# Reading a helical minibinder against the VapC ribonuclease

A tryptophan marks this site on the Achromobacter ribonuclease VapC, lying in a largely helical patch where leucines and a phenylalanine are flanked by polar side chains. The starting design, a 68-residue minibinder, met it with two helices.

Target sequence: MNPIRLIPDASVVLAWLLGRVDAHESLLARHLLEVAHGSNNTVPHIWRVEVANGILRAERSQRVSEDQRSSFNQLLERLPIFPDPRHPSSSIPRSYQLARTHGLTVYDASYLELAQRSKAYLATFDRKLADAARASGVAVFGQPHGIAEPAASYG

Starting binder: LTQSQRYAKILFRLLMELLELIFADGETGGKDPEIKRKIKEALRTIDKYLVKWKQAKIDDAEEARRRQ

A model of the two together, with the target as the first chain:
């Protein structure tokens, strides 16, 4: 299998990491990340903050213990997923336009901007983001037929 | 597959195994020292393969540059 360039959003990473959102979504997230091995997997700068917030919410709801939170953070630091090498200020004008066009936050639109610039696949369980991606010519992985699980849109 | 891609596959497998240990640790309420030991071993093994992967990326990039 040839490696692909993938931008996994926080919903995909949290489904993989937390493993209890939906057995289907957890397995799909695992498959998508495995297929992306060896490629340049980049994410917007907001990504790590979004994942951290998802773990915090899981800890607050007692799905995740403090020890598990510490271990999840150690795992995240070892993922072969890299922040966008471009400074955020270079991407904001286009992200702002995409946010206005598709009714997104600028945070979510930064995923579209990066995907367009990198010619990458967007992996997301967020239906609104996936619809916007398709409308803007971005290929999308991770969507079940017609239904995005309302897992963990954490940003 | 390049050497860096092979190490990336190994790393992803090891990260999946670590994740399963983290879940198992939660199931025992953090009270099973065997699981705690296995987590530490998994992290050490992952760190060894991260070094190999990073070097393989450098080697692959240098090989590509030389071949032009």
């Amino acid at each position: 299998m040839n490696p692909i360039r993938l931008i996994p959003d926080a919903s995909v990473v949290l489904a993989w990491l937390l493993g209890r959102v939906d057995a289907h979504e957890s397995l799909l997230a695992r498959h998508l990340l495995e297929v992306a091995h060896g490629s340049n997997n980049t994410v917007p700068h907001i990504w790590r903050v979004e994942v951290a917030n998802g773990i915090l919410r899981a800890e607050r709801s007692q799905r995740v213990s403090e020890d598990q939170r510490s271990s999840f953070n150690q795992l995240l630091e070892r993922l072969p997923i890299f922040p966008d090498p471009r400074h955020p200020s270079s991407s904001i004008p286009r992200s702002y336009q995409l946010a206005r066009t598709h009714g997104l936050t600028v945070y979510d639109a930064s995923y579209l901007e990066l995907a367009q610039r990198s010619k990458a696949y967007l992996a997301t369980f967020d239906r609104k983001l996936a619809d916007a991606a398709r409308a803007s010519g971005v290929a999308v992985f991770g969507q079940p037929h017609g239904i995005a699980e309302p897992a963990a849109s954490y940003g | 597959l390049t050497q860096s891609q092979r190490y990336a596959k190994i790393l992803f497998r090891l990260l999946m195994e670590l994740l399963e240990l983290i879940f198992a640790d939660g199931e025992t309420g953090g009270k099973d020292p065997e699981i705690k030991r296995k987590i530490k071993e998994a992290l050490r093994t992952i760190d060894k393969y991260l070094v190999k992967w990073k070097q393989a990326k450098i080697d692959d990039a240098e090989e590509a540059r030389r071949r032009q």

Every structure and binding effect here was inferred by computation, not observed in an experiment. Each trial applied a few swaps to the template, meaning the best design up to that point. Binder positions 8 to 23 lay in helix 1, and 36 to 53 in helix 2.

## Trial 1

In this model, M16W + I22V appeared to leave the binder far worse at binding the target. The new tryptophan kept methionine's contacts with target Trp16 and Arg30 and added Leu27. Valine, like isoleucine, touched target Gln68, Ser71 and Phe72 and kept a backbone hydrogen bond to Gln68. These contacts did not explain the drop.

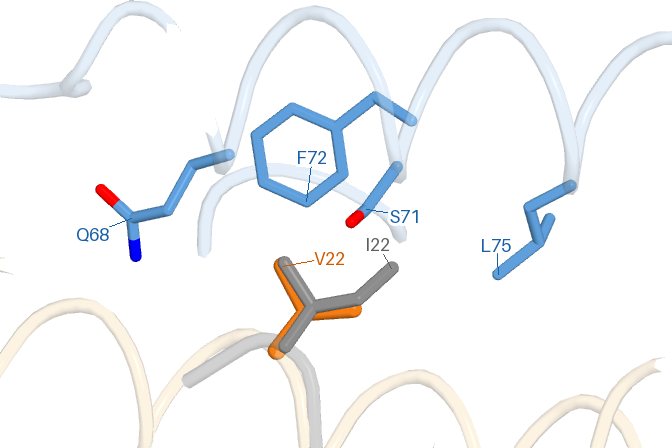
I22V beside target Gln68, Ser71, Phe72 and Leu75, with the old side chain gray, the new one orange and target residues blue. Throughout, dashed lines are the polar contacts of just the one model drawn; only those that persist from model to model count as bonds in the text.

## Trial 2

With L15I + I22V, the binder was predicted to bind more weakly than the template. Ile15 still met target Trp16, Leu75 and Leu79, and Val22 kept its partners. Branching next to the backbone may have suited position 15 poorly, or valine may have filled its space less well.

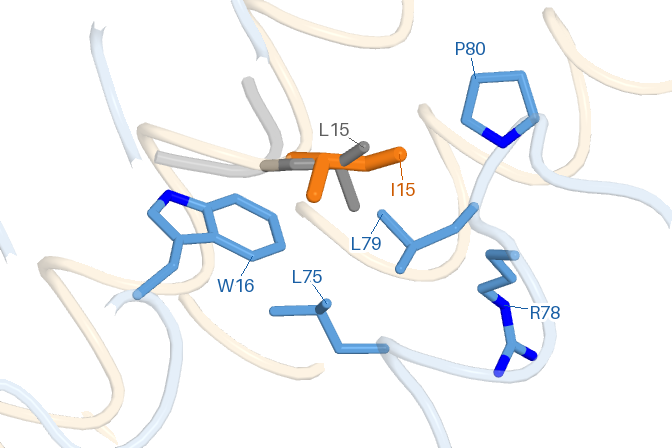
L15I among target Trp16, Leu75, Arg78, Leu79 and Pro80.

## Trial 3

For K9Y + M16Y + L50F, computed affinity decreased. Tyr9 stayed against target His37, and Phe50 against target Arg78. Tyr16 kept target Arg30 but lost Trp16, perhaps because a rigid ring could not follow the surface as flexible methionine had.

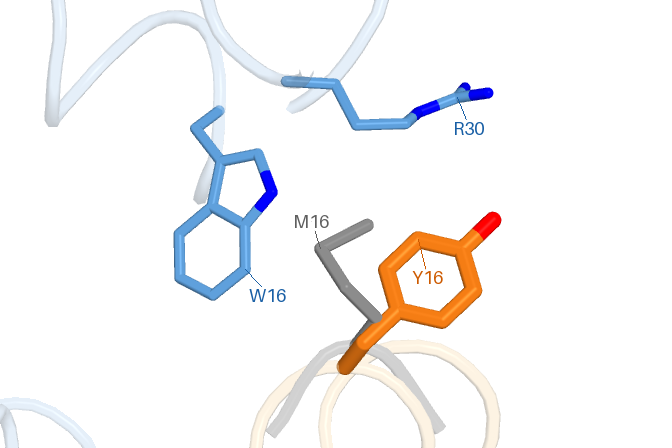
M16Y near target Trp16 and Arg30.

## Trial 4

I22Y + F23Y probably made a much worse binder, according to the prediction, and the variant could not be placed reliably. Ile22 had nestled against target Gln68, Ser71 and Phe72, whereas Phe23 had only grazed the target. Crowding by a tyrosine at 22 was a plausible cause, though untested alone.

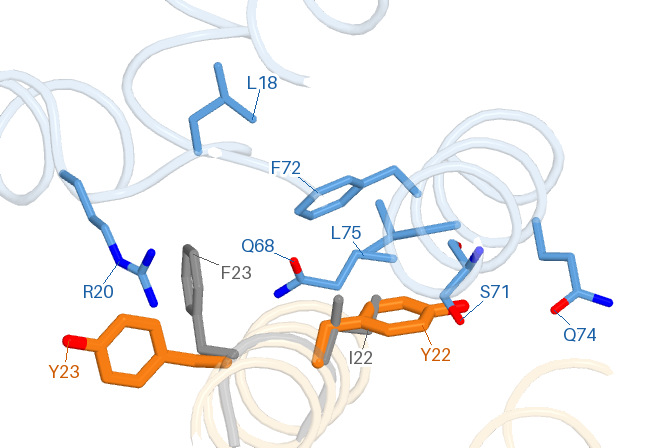
I22Y + F23Y laid onto the earlier pose, near target Gln68, Ser71, Phe72 and Leu75.

## Trial 5

F12A + D47Y appeared to weaken modelled binding severely, leaving no trustworthy pose. The swaps removed the ring that had covered target Arg30, Leu33 and Glu34, and the carboxylate that had formed a salt bridge with target Arg78. Either loss could have mattered.

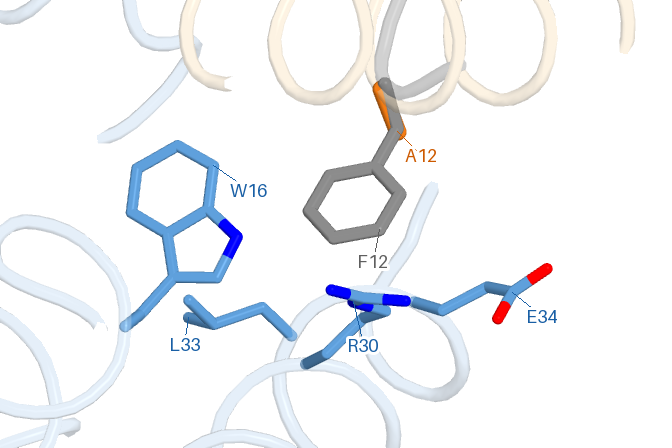
F12A laid onto the earlier pose, near target Trp16, Arg30, Leu33 and Glu34.

## Trial 6

The M16F + K36S binder was expected to bind more weakly than the template. Phe16 retained target Trp16 and Arg30 and added Glu34, while binder Glu20 gained a salt bridge to Arg30. However, serine gave up Lys36's salt bridge to target Asp67, and binder Ile22 lost its backbone hydrogen bond to target Gln68.

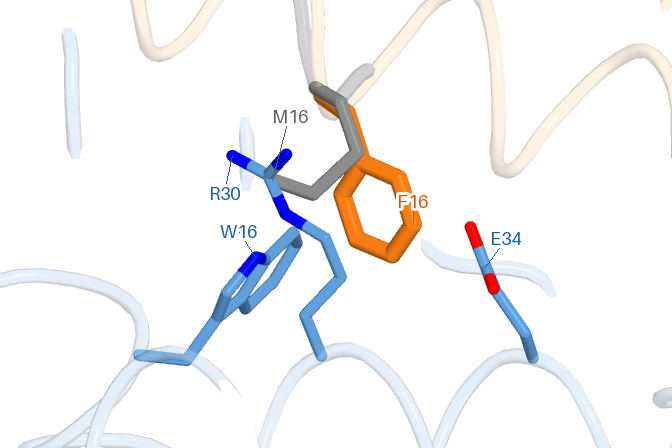
M16F beside target Trp16, Arg30 and Glu34.

## Trial 7

For K9Q + L18A + L19I, predicted affinity roughly matched the template's, so the template stayed. Gln9 hydrogen-bonded to target His37, while Ala18 nearly let go of target Leu75. Ile19 held target Trp16, Leu17 and Leu75 but lost Phe72, which binder Phe23 picked up. Gains may have offset losses.

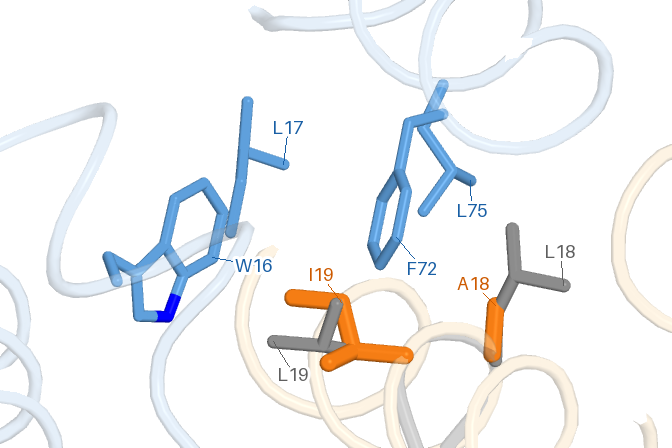
L19I + L18A beside target Trp16, Leu17, Phe72 and Leu75.

## Trial 8

L19F + F23H + L50M was probably neutral for computed binding and was not carried forward. Phe19 kept target Trp16 and Leu17 but lost Phe72 and Leu75. His23 covered Phe72 and hydrogen-bonded to the backbone of Leu17, while binder Ile22 reached Leu75, so neighbors seemed to compensate. Met50 stayed on target Arg78.

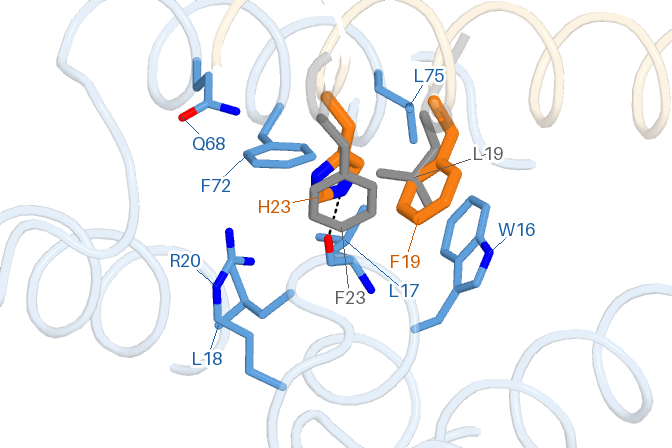
L19F + F23H near target Trp16, Leu17, Phe72 and Leu75.

## Trial 9

In this model, F12V + L15Q + K38R appeared to improve binding, and the variant became the template. The pose shifted. Gln15 gave up leucine's contacts with target Trp16 and Leu79, kept Leu75 and hydrogen-bonded to His37. Val12 retained only target Glu34, while binder Met16 spread onto Leu33 and Glu34. Position 38 made no lasting target contact before or after. An amide able to pair with histidine while lying against leucine was a plausible source of the gain, but no swap was isolated.

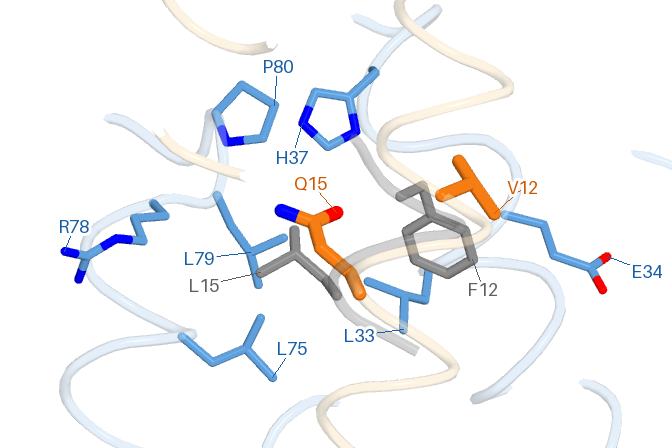
L15Q + F12V near target Leu33, Glu34, His37 and Leu75.

## Trial 10

With Q15Y + K36S, the binder was predicted to bind about as strongly as the new template, which was retained. Tyr15 preserved the hydrogen bond to target His37 and the contact with Leu75, adding Leu33, Leu79 and a hydrogen bond to the Arg78 backbone. Ser36 again lost the salt bridge to target Asp67, possibly cancelling a benefit from tyrosine.

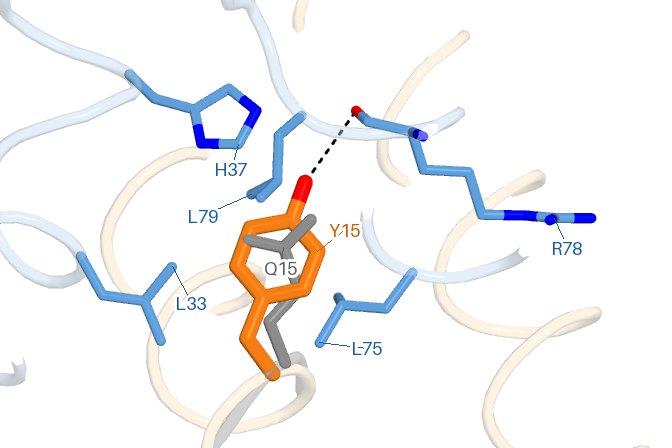
Q15Y among target Leu33, His37, Leu75, Arg78 and Leu79.

## Trial 11

For A8L + L11H + L19A, computed affinity fell sharply. Leu8 and His11 both stayed against target His37, with His11 adding a hydrogen bond. Leu19 had filled the space among target Trp16, Phe72 and Leu75, whereas alanine only brushed the surface. An underfilled hydrophobic center seemed the likeliest explanation.

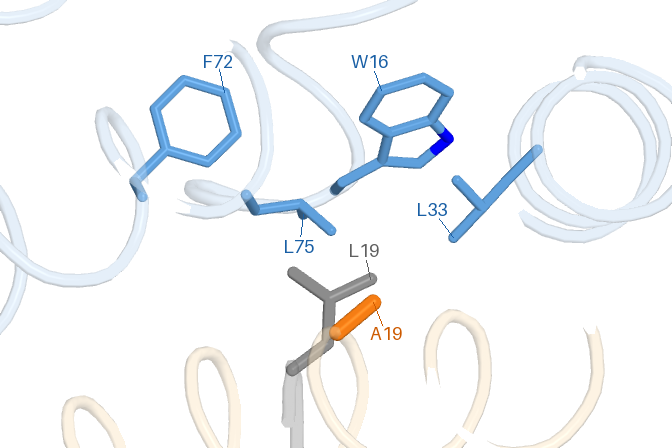
L19A near target Trp16, Leu33, Phe72 and Leu75.

## Trial 12

L11K + L19W probably gave a far worse binder in the model. Lys11 traded leucine's nonpolar contact with target His37 for a hydrogen bond. Trp19 lost target Phe72, reached Val21 and Ala29, and hydrogen-bonded to the backbone of target Trp16. Binder Leu50 and Trp53 lost target Arg78 and Pro80, respectively, suggesting that the bulky indole had unsettled helix 2.

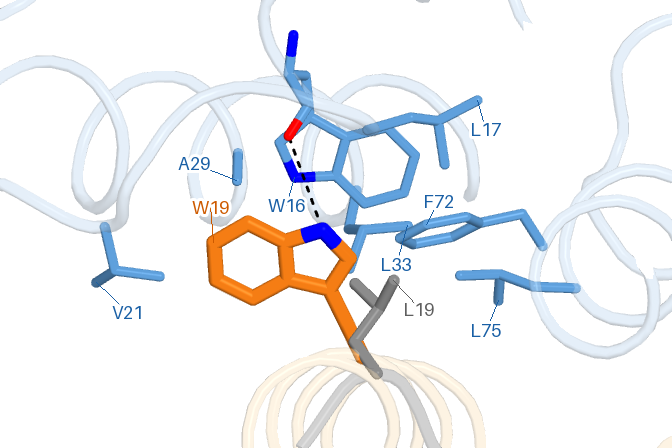
L19W among target Trp16, Val21, Ala29, Phe72 and Leu75.

## Trial 13

Q15R + L19V + I39T appeared to leave modelled binding much weaker, in a different pose. Arg15 abandoned target His37 and Leu75 for Leu17, Leu18 and Gly19, landing near the like-charged Arg63. Val19 lost target Trp16 and Phe72, and Thr39 lost isoleucine's faint touch on target Ser71. After such a rearrangement, the new contacts could not identify the cause.

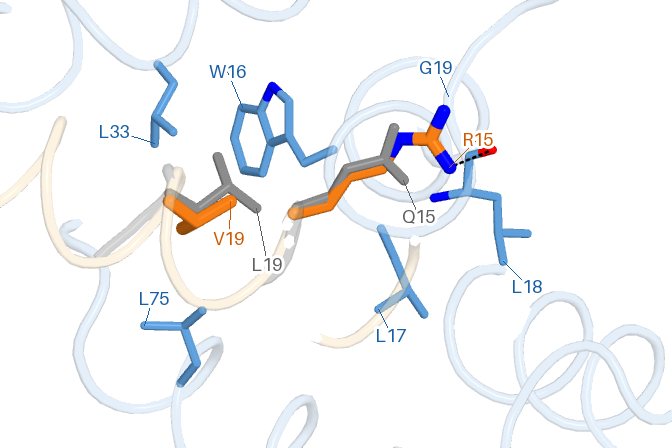
Q15R + L19V with the old binder laid onto the new pose, near target Trp16, Leu17, Leu18, Gly19 and Leu75.

## Trial 14

The V12F + L50I binder was predicted to bind more strongly and became the template. Restored Phe12 spanned target Arg30, Leu33 and Glu34, where valine had reached only Glu34, while binder Met16 withdrew from the latter two. Ile50, like leucine, rested on target Arg78. Binder Gln15 added target Leu33, and binder Trp53 hydrogen-bonded to the backbone of target His37. The broad ring probably covered the nonpolar stems of arginine and glutamate better, although Ile50 may have contributed.

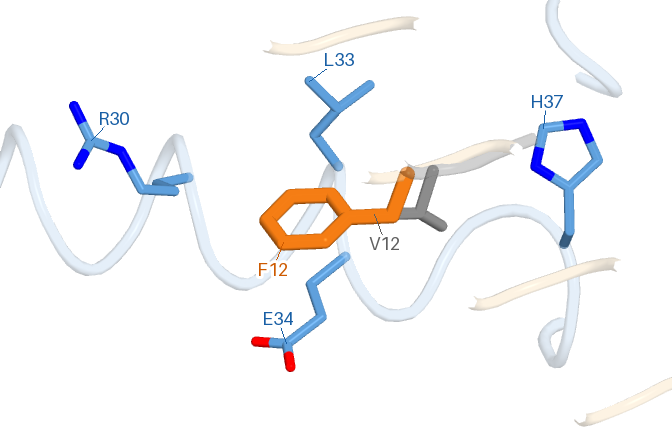
V12F beside target Arg30, Leu33, Glu34 and His37.

## Trial 15

For I39G + D47F, predicted affinity decreased steeply and the binder adopted another pose. Asp47 had lain against target Arg78 and paired with its charge, whereas Phe47 ended up by target Ser26. Gly39 replaced a side chain that had hardly met the target, but glycine can destabilize a helix. A lost salt bridge and a looser helix were both possible causes.

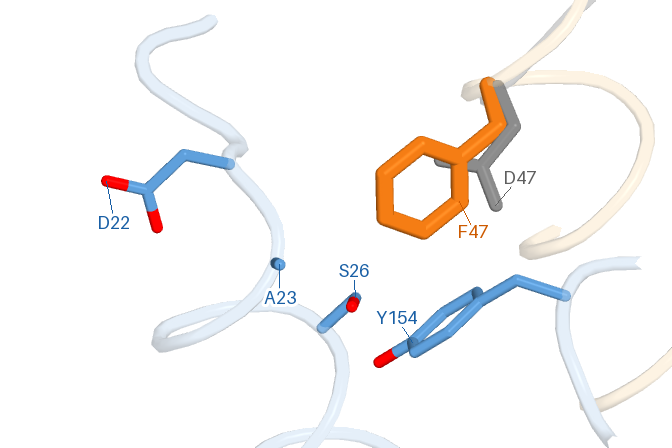
D47F with the old binder laid onto the new pose, near target Asp22, Ala23, Ser26 and Tyr154.

## Trial 16

L11S + M16Y was computed to be a probable large loss for binding. Tyr16 met target Arg30 as methionine had, but small, polar Ser11 scarcely reached target His37. Binder Gln15 lost target Leu33 and Leu75, and binder Trp53 lost its hydrogen bond to His37. Leu11 may have supported this cluster, though M16Y had also featured in a weaker variant in trial 3.

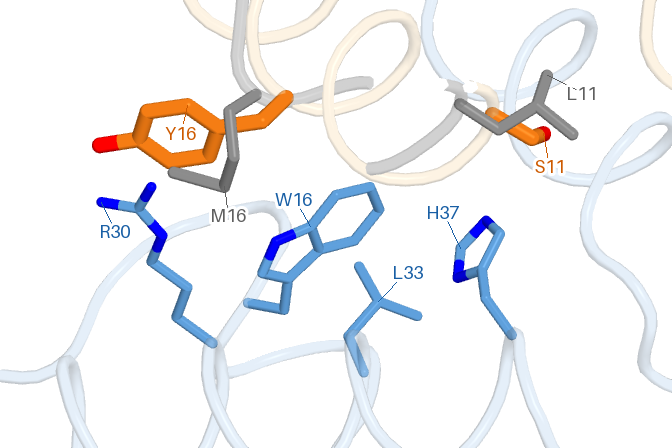
M16Y + L11S near target Trp16, Arg30, Leu33 and His37.

## Trial 17

In this model, F12V + Q15T + K36E appeared to leave the binder far worse at binding. Val12 surrendered target Arg30 and Leu33 while touching Glu34 and His37. The shorter Thr15 kept target Leu33 and Leu75 but lost the hydrogen bond to His37. Glu36 turned the salt bridge with target Asp67 into a likely repulsion. Each swap could have added to the decline.

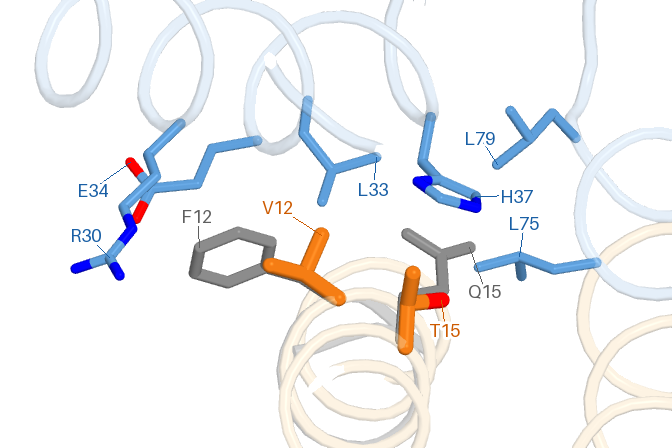
Q15T + F12V near target Arg30, Leu33, Glu34, His37 and Leu75.

## The final design

The best design came from trial 14 and differed from the start by L15Q + K38R + L50I. It was predicted to bind far better than the start, with a confidently modelled interface.

Final binder: LTQSQRYAKILFRLQMELLELIFADGETGGKDPEIKRRIKEALRTIDKYIVKWKQAKIDDAEEARRRQ

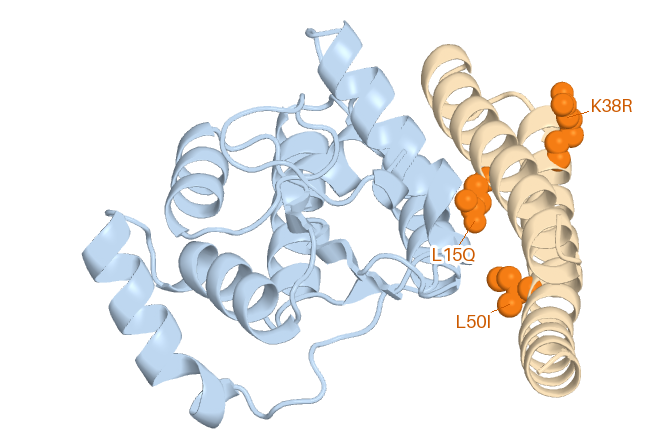
The final complex, with the target pale blue, the binder pale orange and side chains that differ from the start as orange spheres.

## What this target wants

Because swaps always came in groups, these preferences remained inferences. On helix 1, the predictions favored a medium-sized hydrophobe at binder position 19, against target Trp16, Phe72 and Leu75. Isoleucine and phenylalanine were tolerated in combination, whereas alanine, valine and tryptophan appeared only in much weaker variants. They also favored Phe12 across target Arg30, Leu33 and Glu34, Ile22 against target Gln68, Ser71 and Phe72, and flexible Met16 beside target Arg30. Target His37 seemed best served by nonpolar Leu11 and a hydrogen-bonding side chain at 15, glutamine or possibly tyrosine.

On helix 2, the predictions favored charge pairing, with binder Lys36 facing target Asp67 and binder Asp47 facing target Arg78. Binder Leu43, Ile46 and Ile50 lined that arginine, and binder Trp53 lay against target His37 and Pro80. The predictions argued against aromatic rings at binder positions 16, 22 and 47, polar replacements at 11, and an acid at 36.